# A helical minibinder on the surface of MntR

The surface this binder covered on MntR, a bacterial transcriptional regulator, was mostly helical, with leucines, alanines and tyrosines bordered by glutamates and arginines. The 68-residue binder laid two helices across it, joined by a loop.

The target sequence: MVKARRTEAPMSASVEDYLKTIYTLAGAKGEAATKDIAERLDLTPASVTGMVRRLADKGFLAYERYRGVKLTAAGRSAALRTVRRHRVIETYLSRELGYDFDSVHAEAERLEHAASDELVNRMAAAIGEPEIDPHGSPIPTRKQVQRKR

The starting binder: SIAELAAEFARLLKEKRETRGQFIAALKKYAGNPDTEEEVLRLLKRFTKIRKRMEKVWKEMVAEAAAQ

Predicted structure:
Amino acid sequence: MVKARRTEAPMSASVEDYLKTIYTLAGAKGEAATKDIAERLDLTPASVTGMVRRLADKGFLAYERYRGVKLTAAGRSAALRTVRRHRVIETYLSRELGYDFDSVHAEAERLEHAASDELVNRMAAAIGEPEIDPHGSPIPTRKQVQRKR
Amino acid sequence: SIAELAAEFARLLKEKRETRGQFIAALKKYAGNPDTEEEVLRLLKRFTKIRKRMEKVWKEMVAEAAAQ
């Protein structure tokens, strides 16, 4: 009796948090400074530099000498998957289960790294495929998270 | 009748409250135990079915009232 029902090993929670954070920080200009990543995640510069290098080696980031880091197409797709999980879960908890504004974010954070794509997609379907979360942020579509793989 | 539909709606509302409590408990357990996802999926499906049945009963009550 094992966890064979999950056929693919998920990315680690720290990898998912890095990619989501870089996506959020990059904004319109498309890159994030290593120091801003360290501040947002409350980590040392050494830890961030090591993880960024590892993610670049895996093809998720392009490391820029003068501008920090940029998500590759694969990195952006992975980041959007985590962002979608978070925002769908928040919306479902708020609308269907009555979570208030102060508690919904924390619960979504706890669930997003465990939640399968199947669970998230079923939550989204149950509430009519929402386009916007309770905070007004856009929810990445299923197509957007599958792009560039 | 409208009275019968209202009784059905009240019964479904009670079932919804009970299922909601079970579902929230399962979600809290799941955050620490990802192996329990099947229970979460089952409760999500059950909760959704209750919501859909309540919507149908509500629409029937509105239609019955409009026919008066």

Every structure and binding effect described here was computed, not measured. Each round made replacements in the incumbent, the best design so far. Residues numbered above 90 are the target's, and the rest are the binder's unless noted.

## The two helices and their connecting loop

Round 1 combined I24L and E37S, and the variant was predicted to bind far less strongly than the starting design. Ile24, on the first helix, had rested against Leu97 and Tyr99, while Glu37, on the second, had hydrogen-bonded to Ser116. No reliable pose emerged, although serine may have been too short to keep that bond.

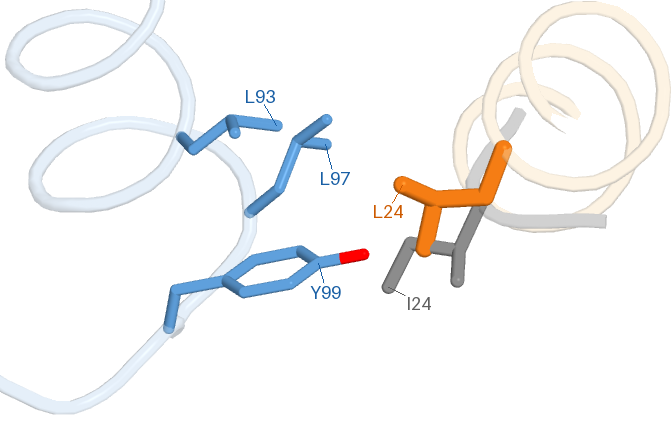
I24L near target Leu93, Leu97 and Tyr99, with the old side chain gray, the new one orange and the target's residues blue. These views use one predicted model apiece and draw its polar contacts as dashes; the discussion ignores those that don't recur across predictions.

With L27A and P34K in round 2, predicted binding went sharply downward. Leu27 had leaned on Leu111, and Pro34, in the loop, had only grazed Ala114. The model could not place the variant with confidence; alanine plausibly left a hydrophobic gap beside Leu111.

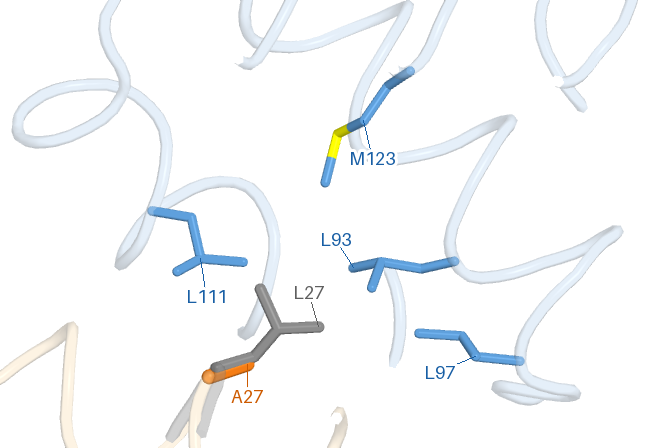
L27A laid onto the earlier pose, with target Leu93, Leu97, Leu111 and Met123.

Round 3 tried P34A and L41M, which seemed to help predicted binding. Leu41 had touched only Leu119, whereas the longer, flexible methionine also reached Glu118 and Arg122. Ala34 made no lasting contact, Leu27 gained a backbone hydrogen bond to Arg110, and Ala31 lost touch with that arginine. Methionine's reach was a likely, though unisolated, contributor. Both replacements entered the incumbent.

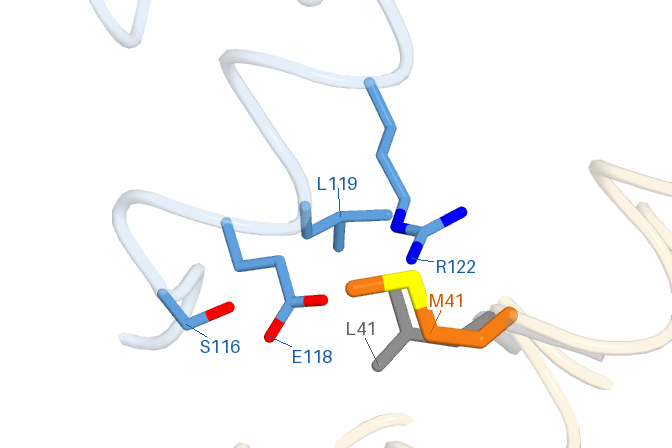
L41M with target Ser116, Glu118, Leu119 and Arg122.

## The glutamates at the rim

The K28S and R51Y variant of round 4 was expected to bind much less strongly than the incumbent. Lys28, on the first helix, had formed a salt bridge with Glu107, and Arg51, on the second, another with Glu96. Serine and tyrosine merely brushed those glutamates, suggesting that at least one charge pair mattered.

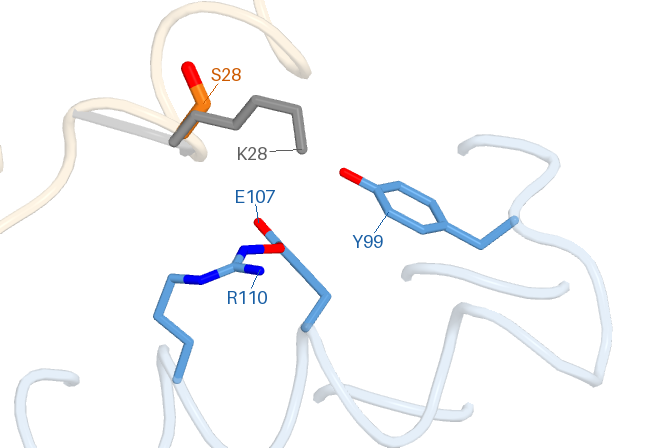
K28S with target Tyr99, Glu107 and Arg110.

For K28Q, A31S, V40A and R51Y in round 5, the forecast for binding was steeply downward. Both positive charges were gone again, Val40 was shortened where it had met Leu119, and a hydroxyl was added near Ala114. No dependable pose remained to separate these effects.

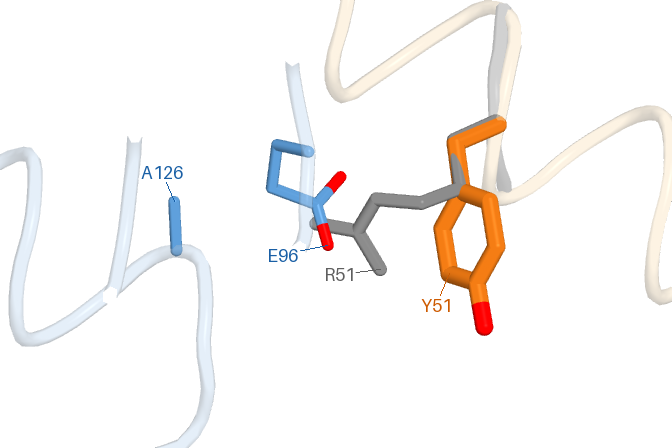
R51Y laid onto the earlier pose, with target Glu96 and Ala126.

## The hydrophobic middle

Round 6 brought K16Q and L44F, which appeared to hurt modelled binding badly. Lys16 had no stable contact with the target, while Leu44, on the second helix, had lain against Arg122 and Met123. The variant's position was uncertain, leaving the loss unexplained.

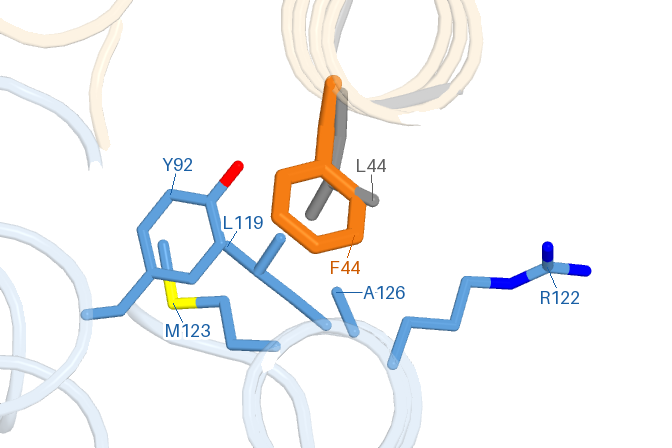
L44F laid onto the earlier pose, with target Tyr92, Leu119, Arg122, Met123 and Ala126.

Round 7 paired F23L with L44F, and the variant was predicted to bind less strongly than the incumbent. On the first helix, Leu23 kept the old ring's contact with Leu97 but lost Tyr92. The new Phe44 picked up Tyr92 and Leu119, while Lys45 came near the like-charged Arg122. Broader contact at 44 was evidently not enough here.

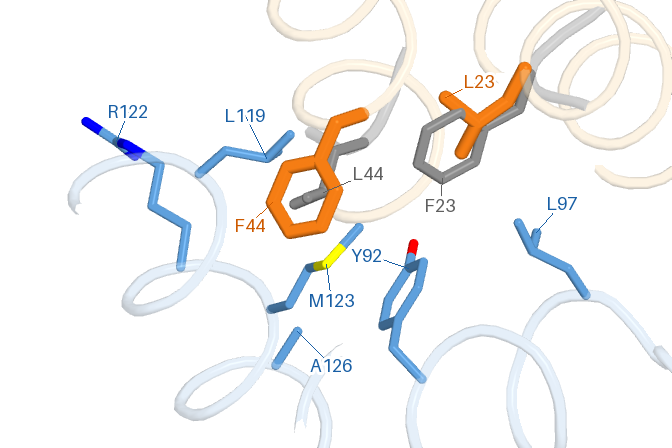
L44F and F23L with target Tyr92, Leu97, Leu119, Arg122, Met123 and Ala126.

In round 8, I24L and A31G sent computed binding downward. Leu24 met Leu97 and Tyr99 as isoleucine had, and Gly31 only skimmed Ala114 and the target's Arg6. Arg20 gained a hydrogen bond to Leu97's backbone, but the Lys28–Glu107 salt bridge disappeared. That loss, or glycine loosening the helix, could explain the decline.

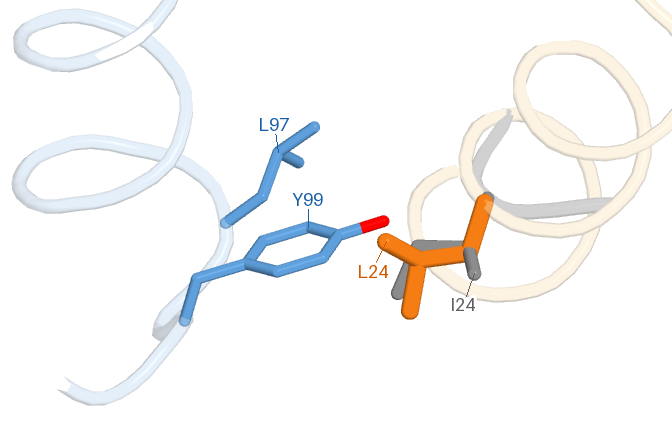
I24L with target Leu97 and Tyr99, the old binder laid onto the new pose.

## The end of the first helix and its partners

K28H and Y30H, in round 9, seemed to do great harm to predicted binding. The mostly neutral His28 exchanged the Glu107 salt bridge for a hydrogen bond. Tyr30 had spread across Leu111, Ala114, Ala115 and Leu119, but the smaller, polar His30 let go of the last two, along with hydrogen bonds to Arg110 and Ser116. New contacts elsewhere apparently did not compensate.

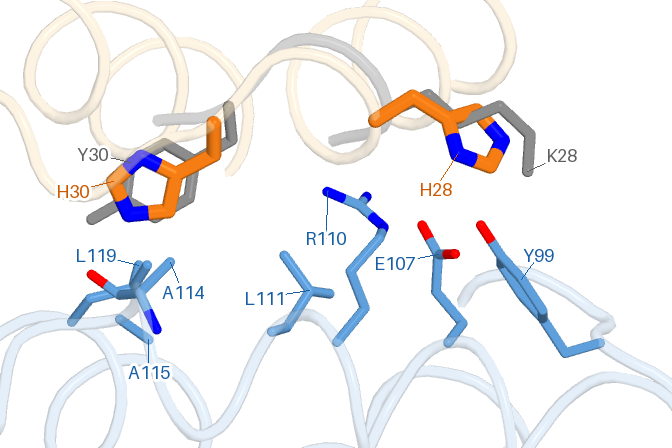
Y30H and K28H with target Tyr99, Glu107, Arg110, Leu111, Ala114, Ala115 and Leu119.

Round 10's variant, G32N with R51Q, was computed to bind far less strongly than the incumbent. Asn32 lost glycine's faint touch on Ala114. Gln51 hydrogen-bonded to Glu96 but gave up the salt bridge and a bond to Ala126's backbone, and Tyr30 slipped off Leu111. As at 28, a neutral hydrogen bond looked a poor substitute for charge.

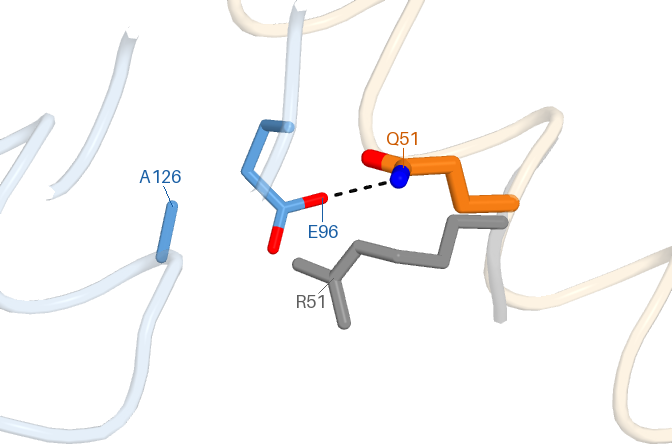
R51Q with target Glu96 and Ala126.

Round 11 combined L27F, Y30F, L44R and R51M, and expected binding fell steeply. The replacements enlarged position 27, removed Tyr30's hydroxyl, put a positive charge beside Arg122 and took one away from beside Glu96. Either charge change could have hurt, but there was no trustworthy pose to inspect.

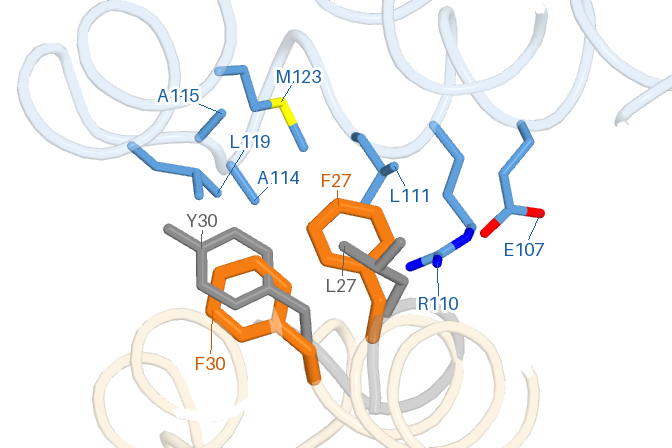
L27F and Y30F laid onto the earlier pose, with target Glu107, Arg110, Leu111, Ala114, Ala115, Leu119 and Met123.

Round 12 introduced G21P, F23L, Y30M and L44F, which appeared to help modelled binding. Met30 gave up tyrosine's hydrogen bonds and Leu111 but kept nonpolar contact with Ala114, Ala115 and Leu119, while Ala31 and Ala34 settled against Arg110 and Ala114, respectively. Leu23 again held only Leu97, and Phe44 now spanned Tyr92, Leu119, Arg122, Met123 and Ala126.

The difference from round 7 was G21P and Y30M, so one or both turned the result around. Flexible methionine may have let the binder seat differently, or proline, which made no steady target contact, may have reshaped the first helix. All four were carried forward.

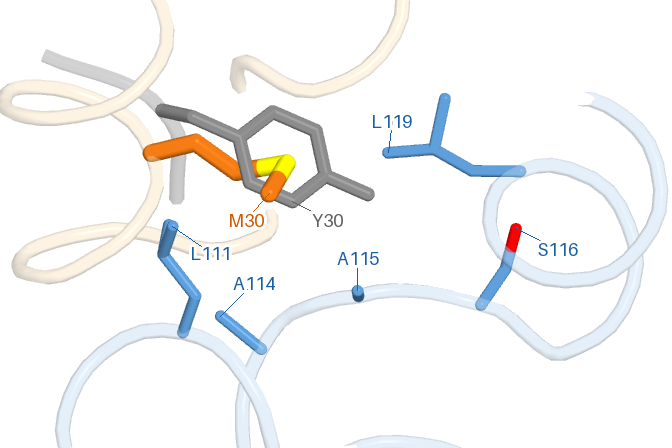
Y30M with target Leu111, Ala114, Ala115, Ser116 and Leu119.

## The surfaces around Leu97 and Leu119

The L27W and F44W variant of round 13 was predicted to bind much less strongly than the new incumbent. Leu27 had sat against Leu111, and Phe44 within its broad patch. No convincing pose was found, perhaps because one or both tryptophans were too bulky.

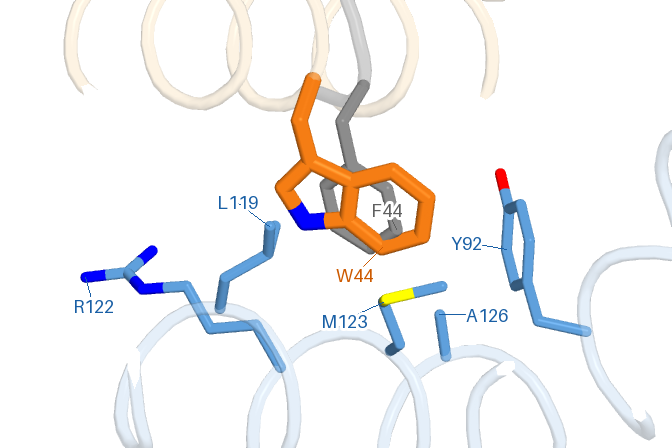
F44W with target Tyr92, Leu119, Arg122, Met123 and Ala126.

With R20F and K45R in round 14, computed binding headed sharply downward. A rigid ring replaced the flexible chain that Arg20 had laid against Leu97, and position 45 stayed positive beside Arg122. The variant could not be placed reliably, so the cause remained open.

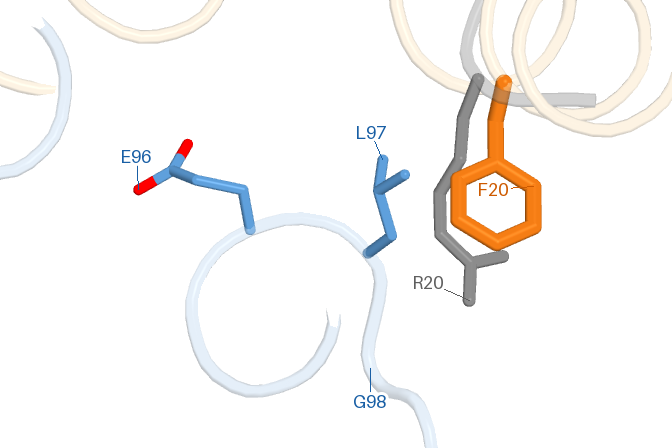
R20F with target Glu96, Leu97 and Gly98.

Round 15 tried R20H and M41Y, which seemed to hurt predicted binding severely. Both put rings where flexible chains had fitted, against Leu97 and along Glu118, Leu119 and Arg122. Poor shape matching was plausible, but no clear pose supported it.

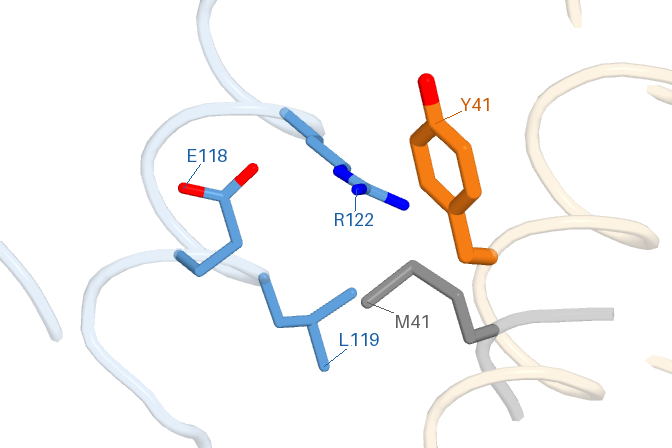
M41Y with target Glu118, Leu119 and Arg122.

In round 16, the variant with A31G, V40A, F44L and R51Y was expected to bind far less strongly than the incumbent. It trimmed the side chain meeting Arg110 and Leu111, shrank two that met Leu119, and removed Glu96's charged partner. The pose was unresolved, and the losses may have added up.

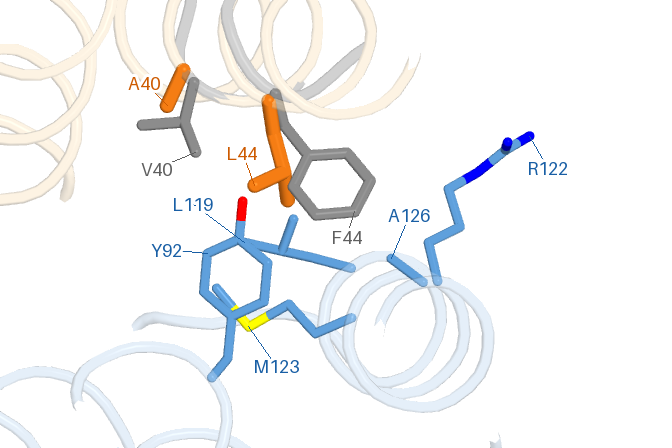
F44L and V40A laid onto the earlier pose, with target Tyr92, Leu119, Arg122, Met123 and Ala126.

For R20K, I24V, L27F and E37D in round 17, the predicted direction of binding was downward. Lys20 and Val24 kept their predecessors' partners, and Phe27 reached beyond Leu111 to Tyr92, Leu93, Leu97 and Met123. The shorter Asp37, however, lost the hydrogen bonds to Ser116 and contact with Leu119, and the Lys28–Glu107 salt bridge broke. These losses probably outweighed the added packing.

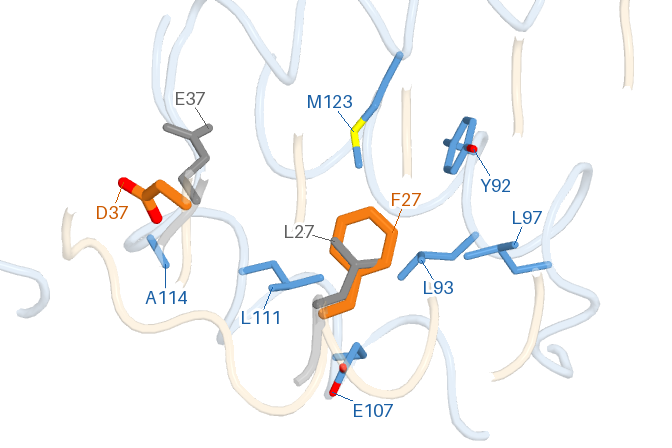
L27F and E37D with target Tyr92, Leu93, Leu97, Glu107, Leu111, Ala114 and Met123.

## What this surface wants

The best design came from round 12 and carried G21P, F23L, Y30M, P34A, L41M and L44F. It had a confidently modelled interface and was predicted to bind far better than the start.

Its sequence: SIAELAAEFARLLKEKRETRPQLIAALKKMAGNADTEEEVMRLFKRFTKIRKRMEKVWKEMVAEAAAQ

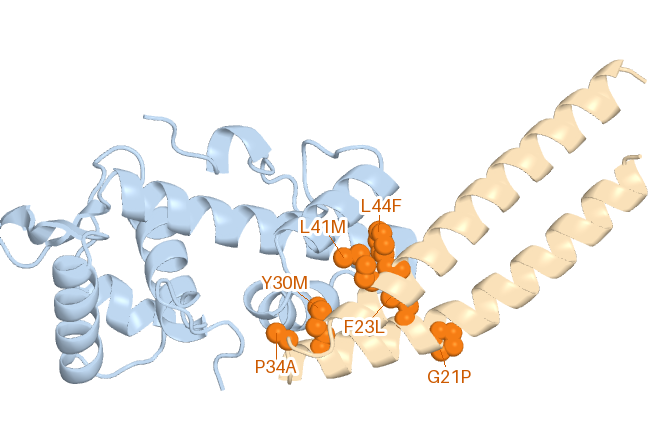
The whole final complex, target pale blue and binder pale orange, with side chains that differ from the start as orange spheres.

Since replacements always came in groups, preferences at single positions remain inferences. The predictions favor a hydrophobic core, with Leu23, Ile24 and Phe47 on Leu97, Leu27 on Leu111, and Val40 and flexible methionines at 30 and 41 around Leu119. Phenylalanine at 44 covered the patch from Tyr92 to Ala126, but was favored only alongside Pro21 and Met30.

At the rim, the predictions favor positive side chains at 28 and 51 for Glu107 and Glu96, and a glutamate at 37 long enough to reach Ser116. They argue against neutralizing those charges, shrinking 27, 31 or 40, putting rings at 20 or 41, and crowding the core with tryptophans.